Scientist: A helix at this site holds the only tryptophan in our target, a cyclic nucleotide-binding domain-containing protein from Nitrospiraceae. The binder is a nanobody, numbered sequentially rather than by an antibody scheme.

Target: MLTTIEKVLLLQGVDIFLEAETEHLAKVATIAQEVRFAPGTIIFREGEPSDALYVTLEGMVSLRKDELEKAIVKERETFGLWALLDESPRLVTAVAMAETRALKIEREYLYDVLSSHFDIVRGILKCLVRMIRGSLEK

Starting design: EVQLQESGGGLVQAGGSLRLSCAASGSFFSRGDFGWYRQAPGKQREVVAVISPDGKAYYVDSVKGRFTISRDNAKNTVYLQMNSLKPEDTAVYYCNVWHGYGFYDQEWGKGTLVTVSS

Predicted starting complex, target first:
Amino acid sequence: MLTTIEKVLLLQGVDIFLEAETEHLAKVATIAQEVRFAPGTIIFREGEPSDALYVTLEGMVSLRKDELEKAIVKERETFGLWALLDESPRLVTAVAMAETRALKIEREYLYDVLSSHFDIVRGILKCLVRMIRGSLEK
Amino acid sequence: EVQLQESGGGLVQAGGSLRLSCAASGSFFSRGDFGWYRQAPGKQREVVAVISPDGKAYYVDSVKGRFTISRDNAKNTVYLQMNSLKPEDTAVYYCNVWHGYGFYDQEWGKGTLVTVSS
């Protein structure tokens, strides 16, 4: 099992946490649970209630809408965040395409951390802006 | 605009090897994530391997140790070296590319057929 310190080191390289101060990541690390998925495992389905985000540590996850692959999530990338933030149902189905190790962060605990640490919120906002900017540059 | 052309497919006996190539046209090759996908008859297209712009490779478990994805930025080409081929590897193989900041902004090749006979 990963120690809190080991989790902090892994989280420092994650896109939504790039703006976060190390001591604030320690709080994220304390609420993060290690999870593993065998190849082919459906982690969550499109339309289900959103209850957690995931940070991929190893492996590869396919995000699918209407059976069409929309993205591949790799090491140090997150999935399951966006529907969580607006409390909407899962937007996509997440399927492990290889043996996958991840950190699961439950919604309730994440919201407590976000309410206290704007640097983490700023990192999330920057990721959203990059996604919107990419869409506009088409 | 990026355009992708696969080559190197064909018929091969089980245990054999093939090397697929994906030639990319366009000025953004070095910035893209590339993937090899396959679609077996009656099944959905599935990812096989992905390579990031910095050269880090990712594989599904069924091909780990047998397949190697690589990129040659000087030739604007991505390769899939397939060793120890099995009949279940039979599929049409596609390459695709996407940019790190536009998930739905994907370009696909036309595919190349790989048939592995027993």

Where does Y59F+D105T land relative to this start?

Colleague: Below it, as predicted. Every structure and binding outcome here is computed, not measured. The binder loses a hydroxyl in CDR2 and a negative charge in CDR3. Neither version settles into a reliable pose, so contacts can't explain the drop.

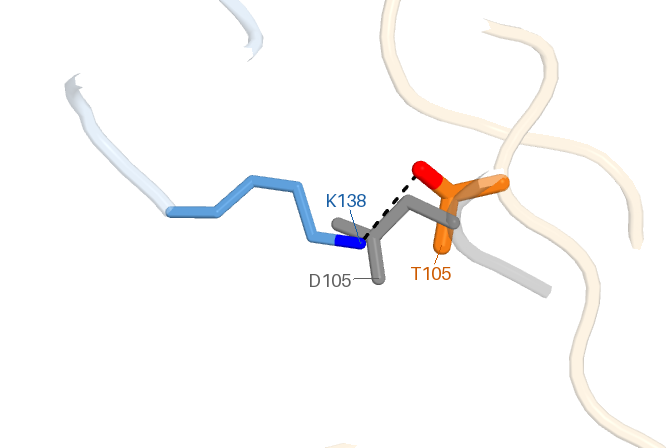
Binder mutation D105T near target K138, with the old side chain gray, the new one orange and target residues blue. Only one of the repeated predictions is pictured each time, with dashes for its possible hydrogen bonds; the text goes by what most predictions agree on, which may be fewer bonds.

Scientist: How would D33A change the interaction?

Colleague: It is predicted to weaken it. This CDR1 mutation trims an acid to a methyl group, and the binder's placement stays uncertain.

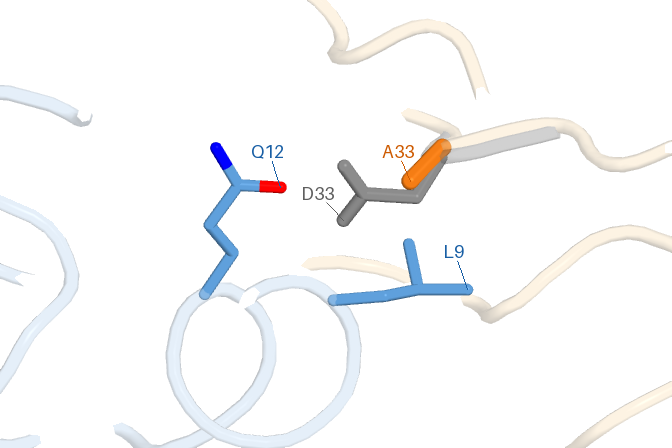
D33A with target L9 and Q12, the old binder laid onto the new pose.

Scientist: I only have budget for candidates that improve binding. Does Y58V qualify?

Colleague: It doesn't; predicted binding goes down. Valine offers CDR2 less packing surface than an aromatic ring, though without a dependable pose that is only a possible cause.

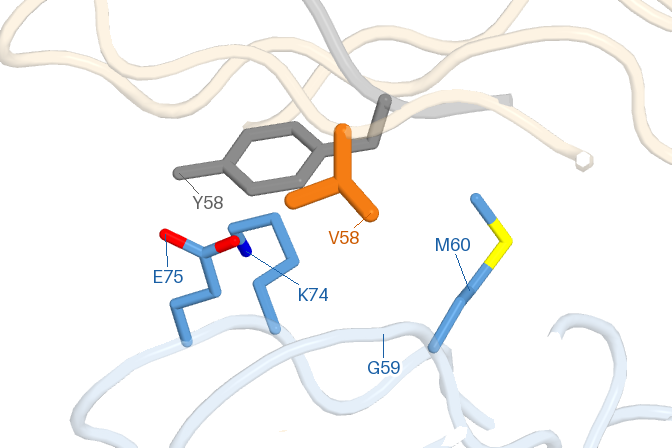
Y58V with target G59, M60, K74 and E75.

Scientist: What does Y59F+Y104H do to affinity?

Colleague: Lowers it, by prediction. CDR2 loses a hydroxyl and CDR3 gets a smaller, more polar ring. Their effects can't be separated.

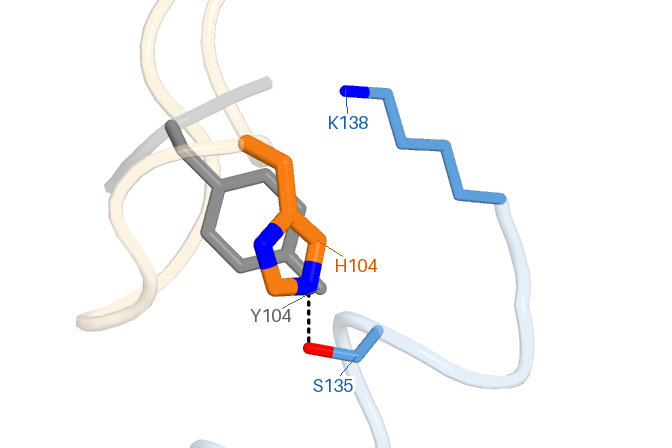
Y104H with target S135 and K138.

Scientist: Does D33T strengthen binding?

Colleague: No, computed binding gets weaker. Threonine keeps this CDR1 position polar but, like alanine, drops the charge.

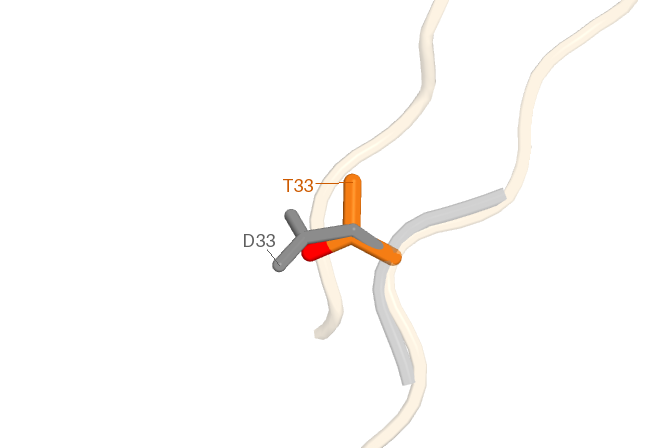
D33T, the old binder laid onto the new pose, with no target residue close enough to draw.

Scientist: Does F103E tighten the binder's hold?

Colleague: No, it is expected to loosen. An acid replaces a hydrophobic ring in CDR3, and there is still no trustworthy pose to interpret.

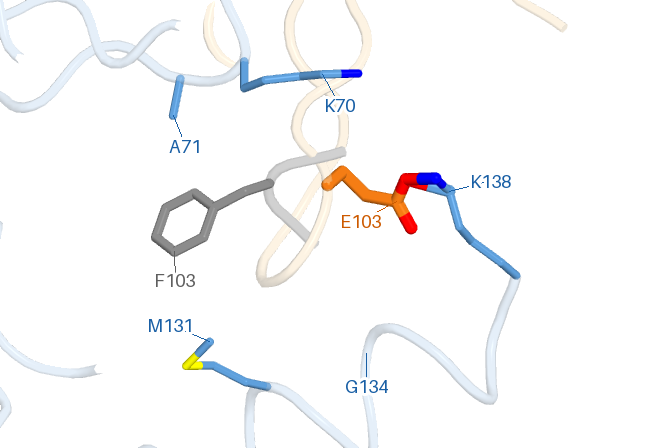
F103E with target K70, A71, M131, G134 and K138.

Scientist: Where does V50W land?

Colleague: Below the start in the predictions. Tryptophan adds considerable bulk at the base of CDR2, so crowding is conceivable, but the geometry is unresolved.

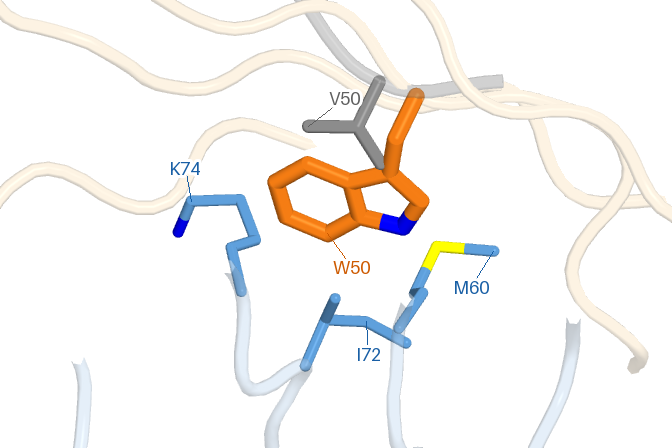
V50W with target M60, I72 and K74.

Scientist: How would D33Y change the interaction?

Colleague: It would weaken it, as modelled. Small, polar and aromatic replacements for binder D33 all fare worse, which suggests the acid itself is useful.

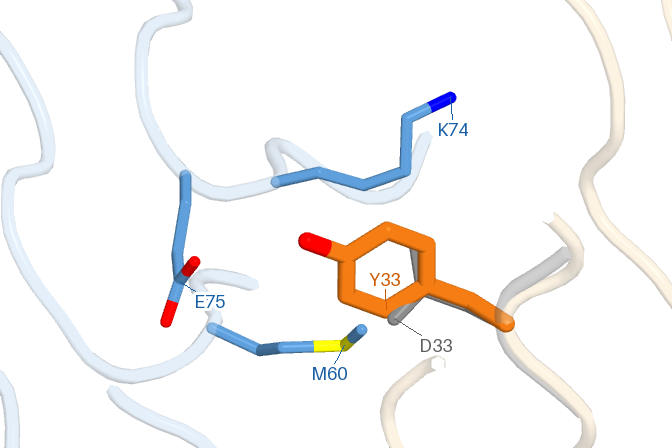
D33Y with target M60, K74 and E75, the old binder laid onto the new pose.

Scientist: Is K56N worth the budget?

Colleague: No; predicted binding falls. CDR2 trades a long, positive side chain for a short amide, with no firm pose to show why that matters.

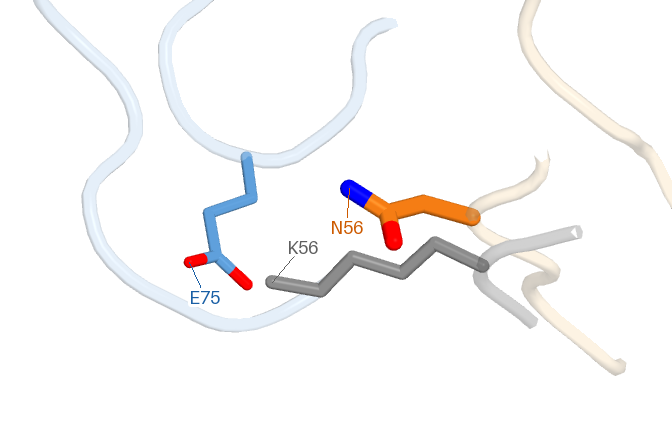
K56N with target E75.

Scientist: What does D105Q do to affinity?

Colleague: Lowers the computed affinity. Glutamine can still hydrogen-bond from CDR3 but lacks the negative charge. Its partners remain uncertain.

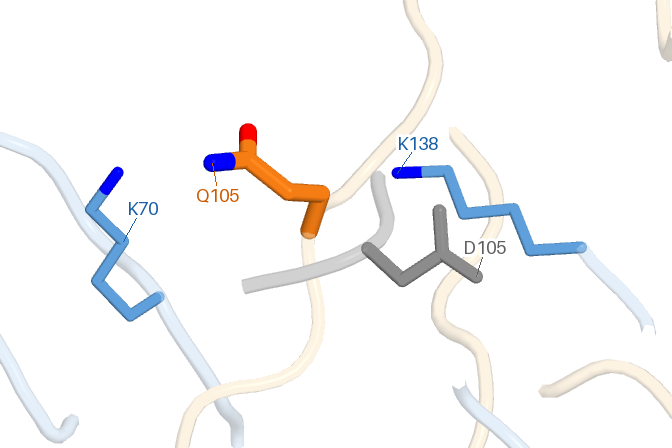
D105Q with target K70 and K138, the old binder laid onto the new pose.

Scientist: Does F103V+D105T strengthen binding?

Colleague: No, it is predicted to get weaker. CDR3 gives up both a ring and a charge, and neither can be singled out. The start remains the working design.

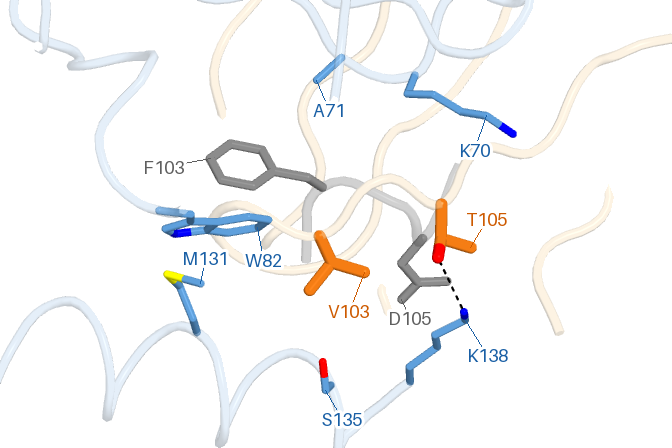
F103V+D105T with target K70, A71, W82, M131, S135 and K138.

Scientist: Does Q106R strengthen the hold on the target?

Colleague: Yes, in the predictions, and it becomes the working design. The mutation adds a positive charge to CDR3. The earlier pose is unreliable and the arginine has no consistent target partner in this candidate, so contacts leave the gain unexplained.

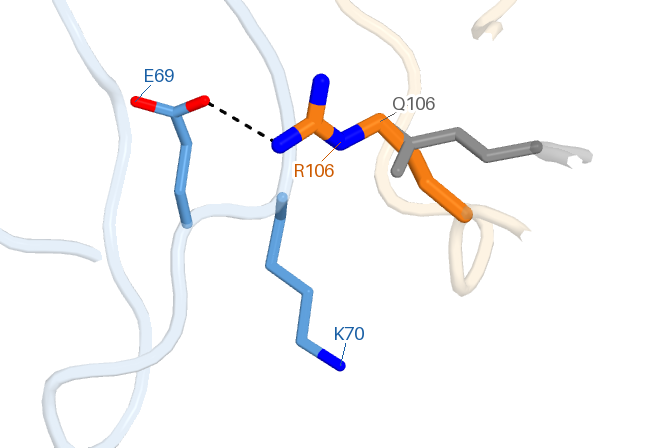
Q106R with target E69 and K70.

Scientist: Where does F28S land relative to the working design?

Colleague: Above it, by prediction, so it carries forward. Binder F28, in CDR1, only grazes target K138, and serine makes no lasting contact. Elsewhere, binder V60 comes to rest against target M97. Binder W98 loses a hydrogen bond to the backbone of target I72, and binder Y101 leaves the target's tryptophan, W82. Removing the ring may let the binder sit differently, though these shifts don't clearly explain the benefit.

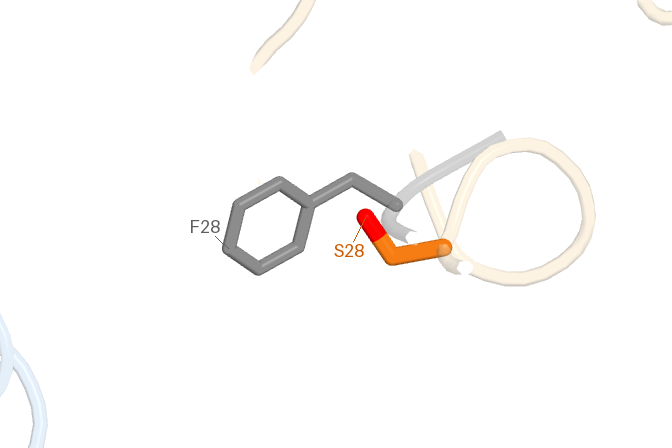
F28S, the old binder laid onto the new pose, with no target residue close enough to draw.

Scientist: How would G102A change the interaction?

Colleague: It is expected to weaken it. The CDR3 glycine brushes target K70, A71 and M131, while alanine brushes only K70. Binder Y104 also loses its backbone-to-backbone hydrogen bond with target K70. Glycine allows bends that alanine resists, which may matter while the loop lies this close to the target.

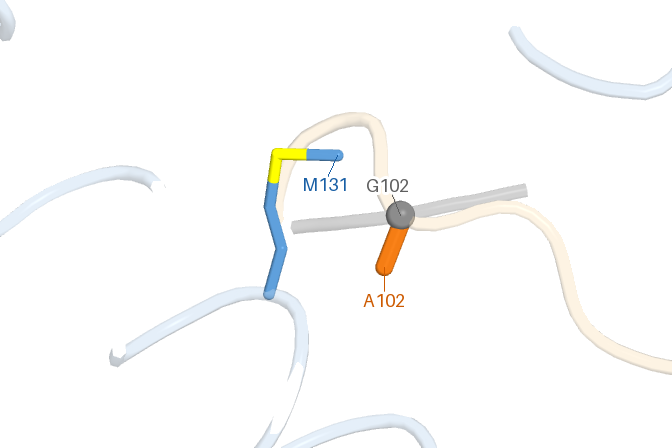
G102A with target M131.

Scientist: Does F103P earn a place in the budget?

Colleague: It doesn't; modelled binding goes down. Binder F103 lies against target L63, K70, A71 and V92, and proline keeps only A71. Binder Y101 comes away from target D15, and binder Y104 loses that same backbone bond. Proline's short reach and rigid backbone probably suit this spot poorly.

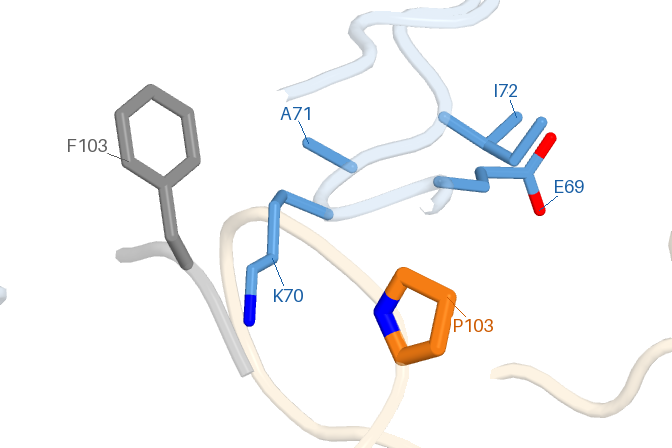
F103P with target E69, K70, A71 and I72, the old binder laid onto the new pose.

Scientist: What does V50I+F103R do to affinity?

Colleague: Raises predicted affinity, and both mutations join the working design. Binder V50 touches target M60 and K74; isoleucine keeps both and, with its extra carbon, reaches I72. Binder R103 gives up the ring's contacts with target L63, K70 and V92, keeps A71, adds V73 and hydrogen-bonds to the backbone of T78. Arginine plausibly fits because its long stem can pack while its tip donates hydrogen bonds.

Binder K56 and D105 also gain contact with target E75 and K138, respectively. Binder Y101 loses its packing and hydrogen bond with target D15, and the backbone bond from binder Y104 to target K70 goes too, so those appear dispensable here. Neither mutation can take the credit alone.

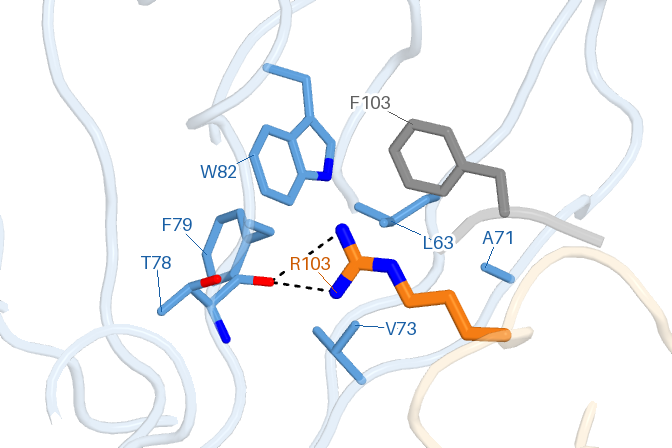
F103R with target L63, A71, V73, T78, F79 and W82, the old binder laid onto the new pose.

Scientist: Does G102A strengthen binding on this background?

Colleague: No, predicted binding stays about the same, and the working design keeps glycine. Neither residue has a persistent target contact now. Binder Y101 gains packing against target G134, while binder K56 loses its packing against target E75. With the position clear of the target and the neighbouring backbone bond already gone, alanine may have less to disrupt.

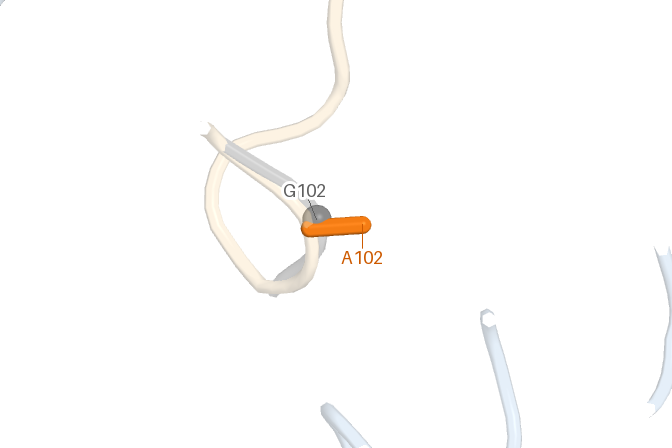
G102A, with no target residue close enough to draw.

Scientist: Does I50V+G100K strengthen the binder's grip?

Colleague: No, it is predicted to get far weaker, and the working design stands. Valine keeps target M60 and K74 but loses I72. In CDR3, glycine has no regular partner, whereas lysine lies against target D15 and forms a salt bridge with it. Binder Y101 hydrogen-bonds to that residue too. Meanwhile binder R103 loses target A71 and V73, and binder Y37 loses its packing against target E69. The new bonds apparently can't make up for the lost packing, though the blame can't be divided between the mutations.

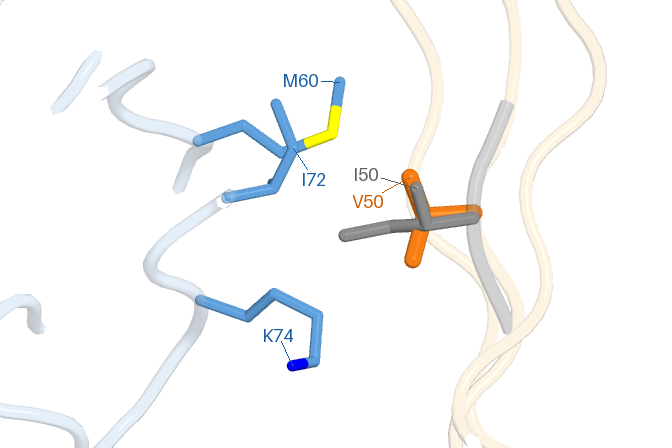
I50V with target M60, I72 and K74.

Scientist: Which design comes out best overall?

Colleague: The one carrying F28S+V50I+F103R+Q106R. It is predicted to bind far better than the start, and its modelled interface is confident.

Final design: EVQLQESGGGLVQAGGSLRLSCAASGSSFSRGDFGWYRQAPGKQREVVAIISPDGKAYYVDSVKGRFTISRDNAKNTVYLQMNSLKPEDTAVYYCNVWHGYGRYDREWGKGTLVTVSS

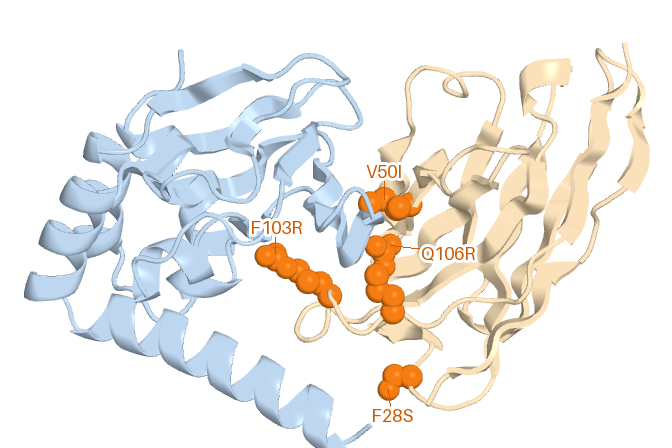
The final complex, target pale blue and binder pale orange, with side chains that differ from the start as orange spheres.

Scientist: So what does this target want from a binder?

Colleague: The predictions favor hydrophobic packing along the target strand from K70 to V73 and on nearby M60. Binder V47, I50 and W98 cover target I72, binder I50 and Y58 meet target M60, and binder Y104 lies on target K70 and A71. Binder position 103 seems to suit a long side chain that both packs and hydrogen-bonds to the target's backbone.

Around that core, they favor complementary charges. Binder D33 forms a salt bridge with target K74, despite the like charge of target E77 nearby. Binder D54 pairs with target R76, binder K56 with target E75, and binder E107 with target K138, which binder D105 also touches. Binder R106 now pairs with target E69, which also takes a hydrogen bond from the binder's framework Y37. In hindsight, these contacts may explain why removing the charge at binder 33, 56 or 105, or the ring at 58, is unfavorable.

On the binder, the predictions favor serine over phenylalanine at 28 and a medium aliphatic side chain at 50. They argue against tryptophan at 50, glutamate or proline at 103, and gaining an outlying salt bridge at the expense of the central packing.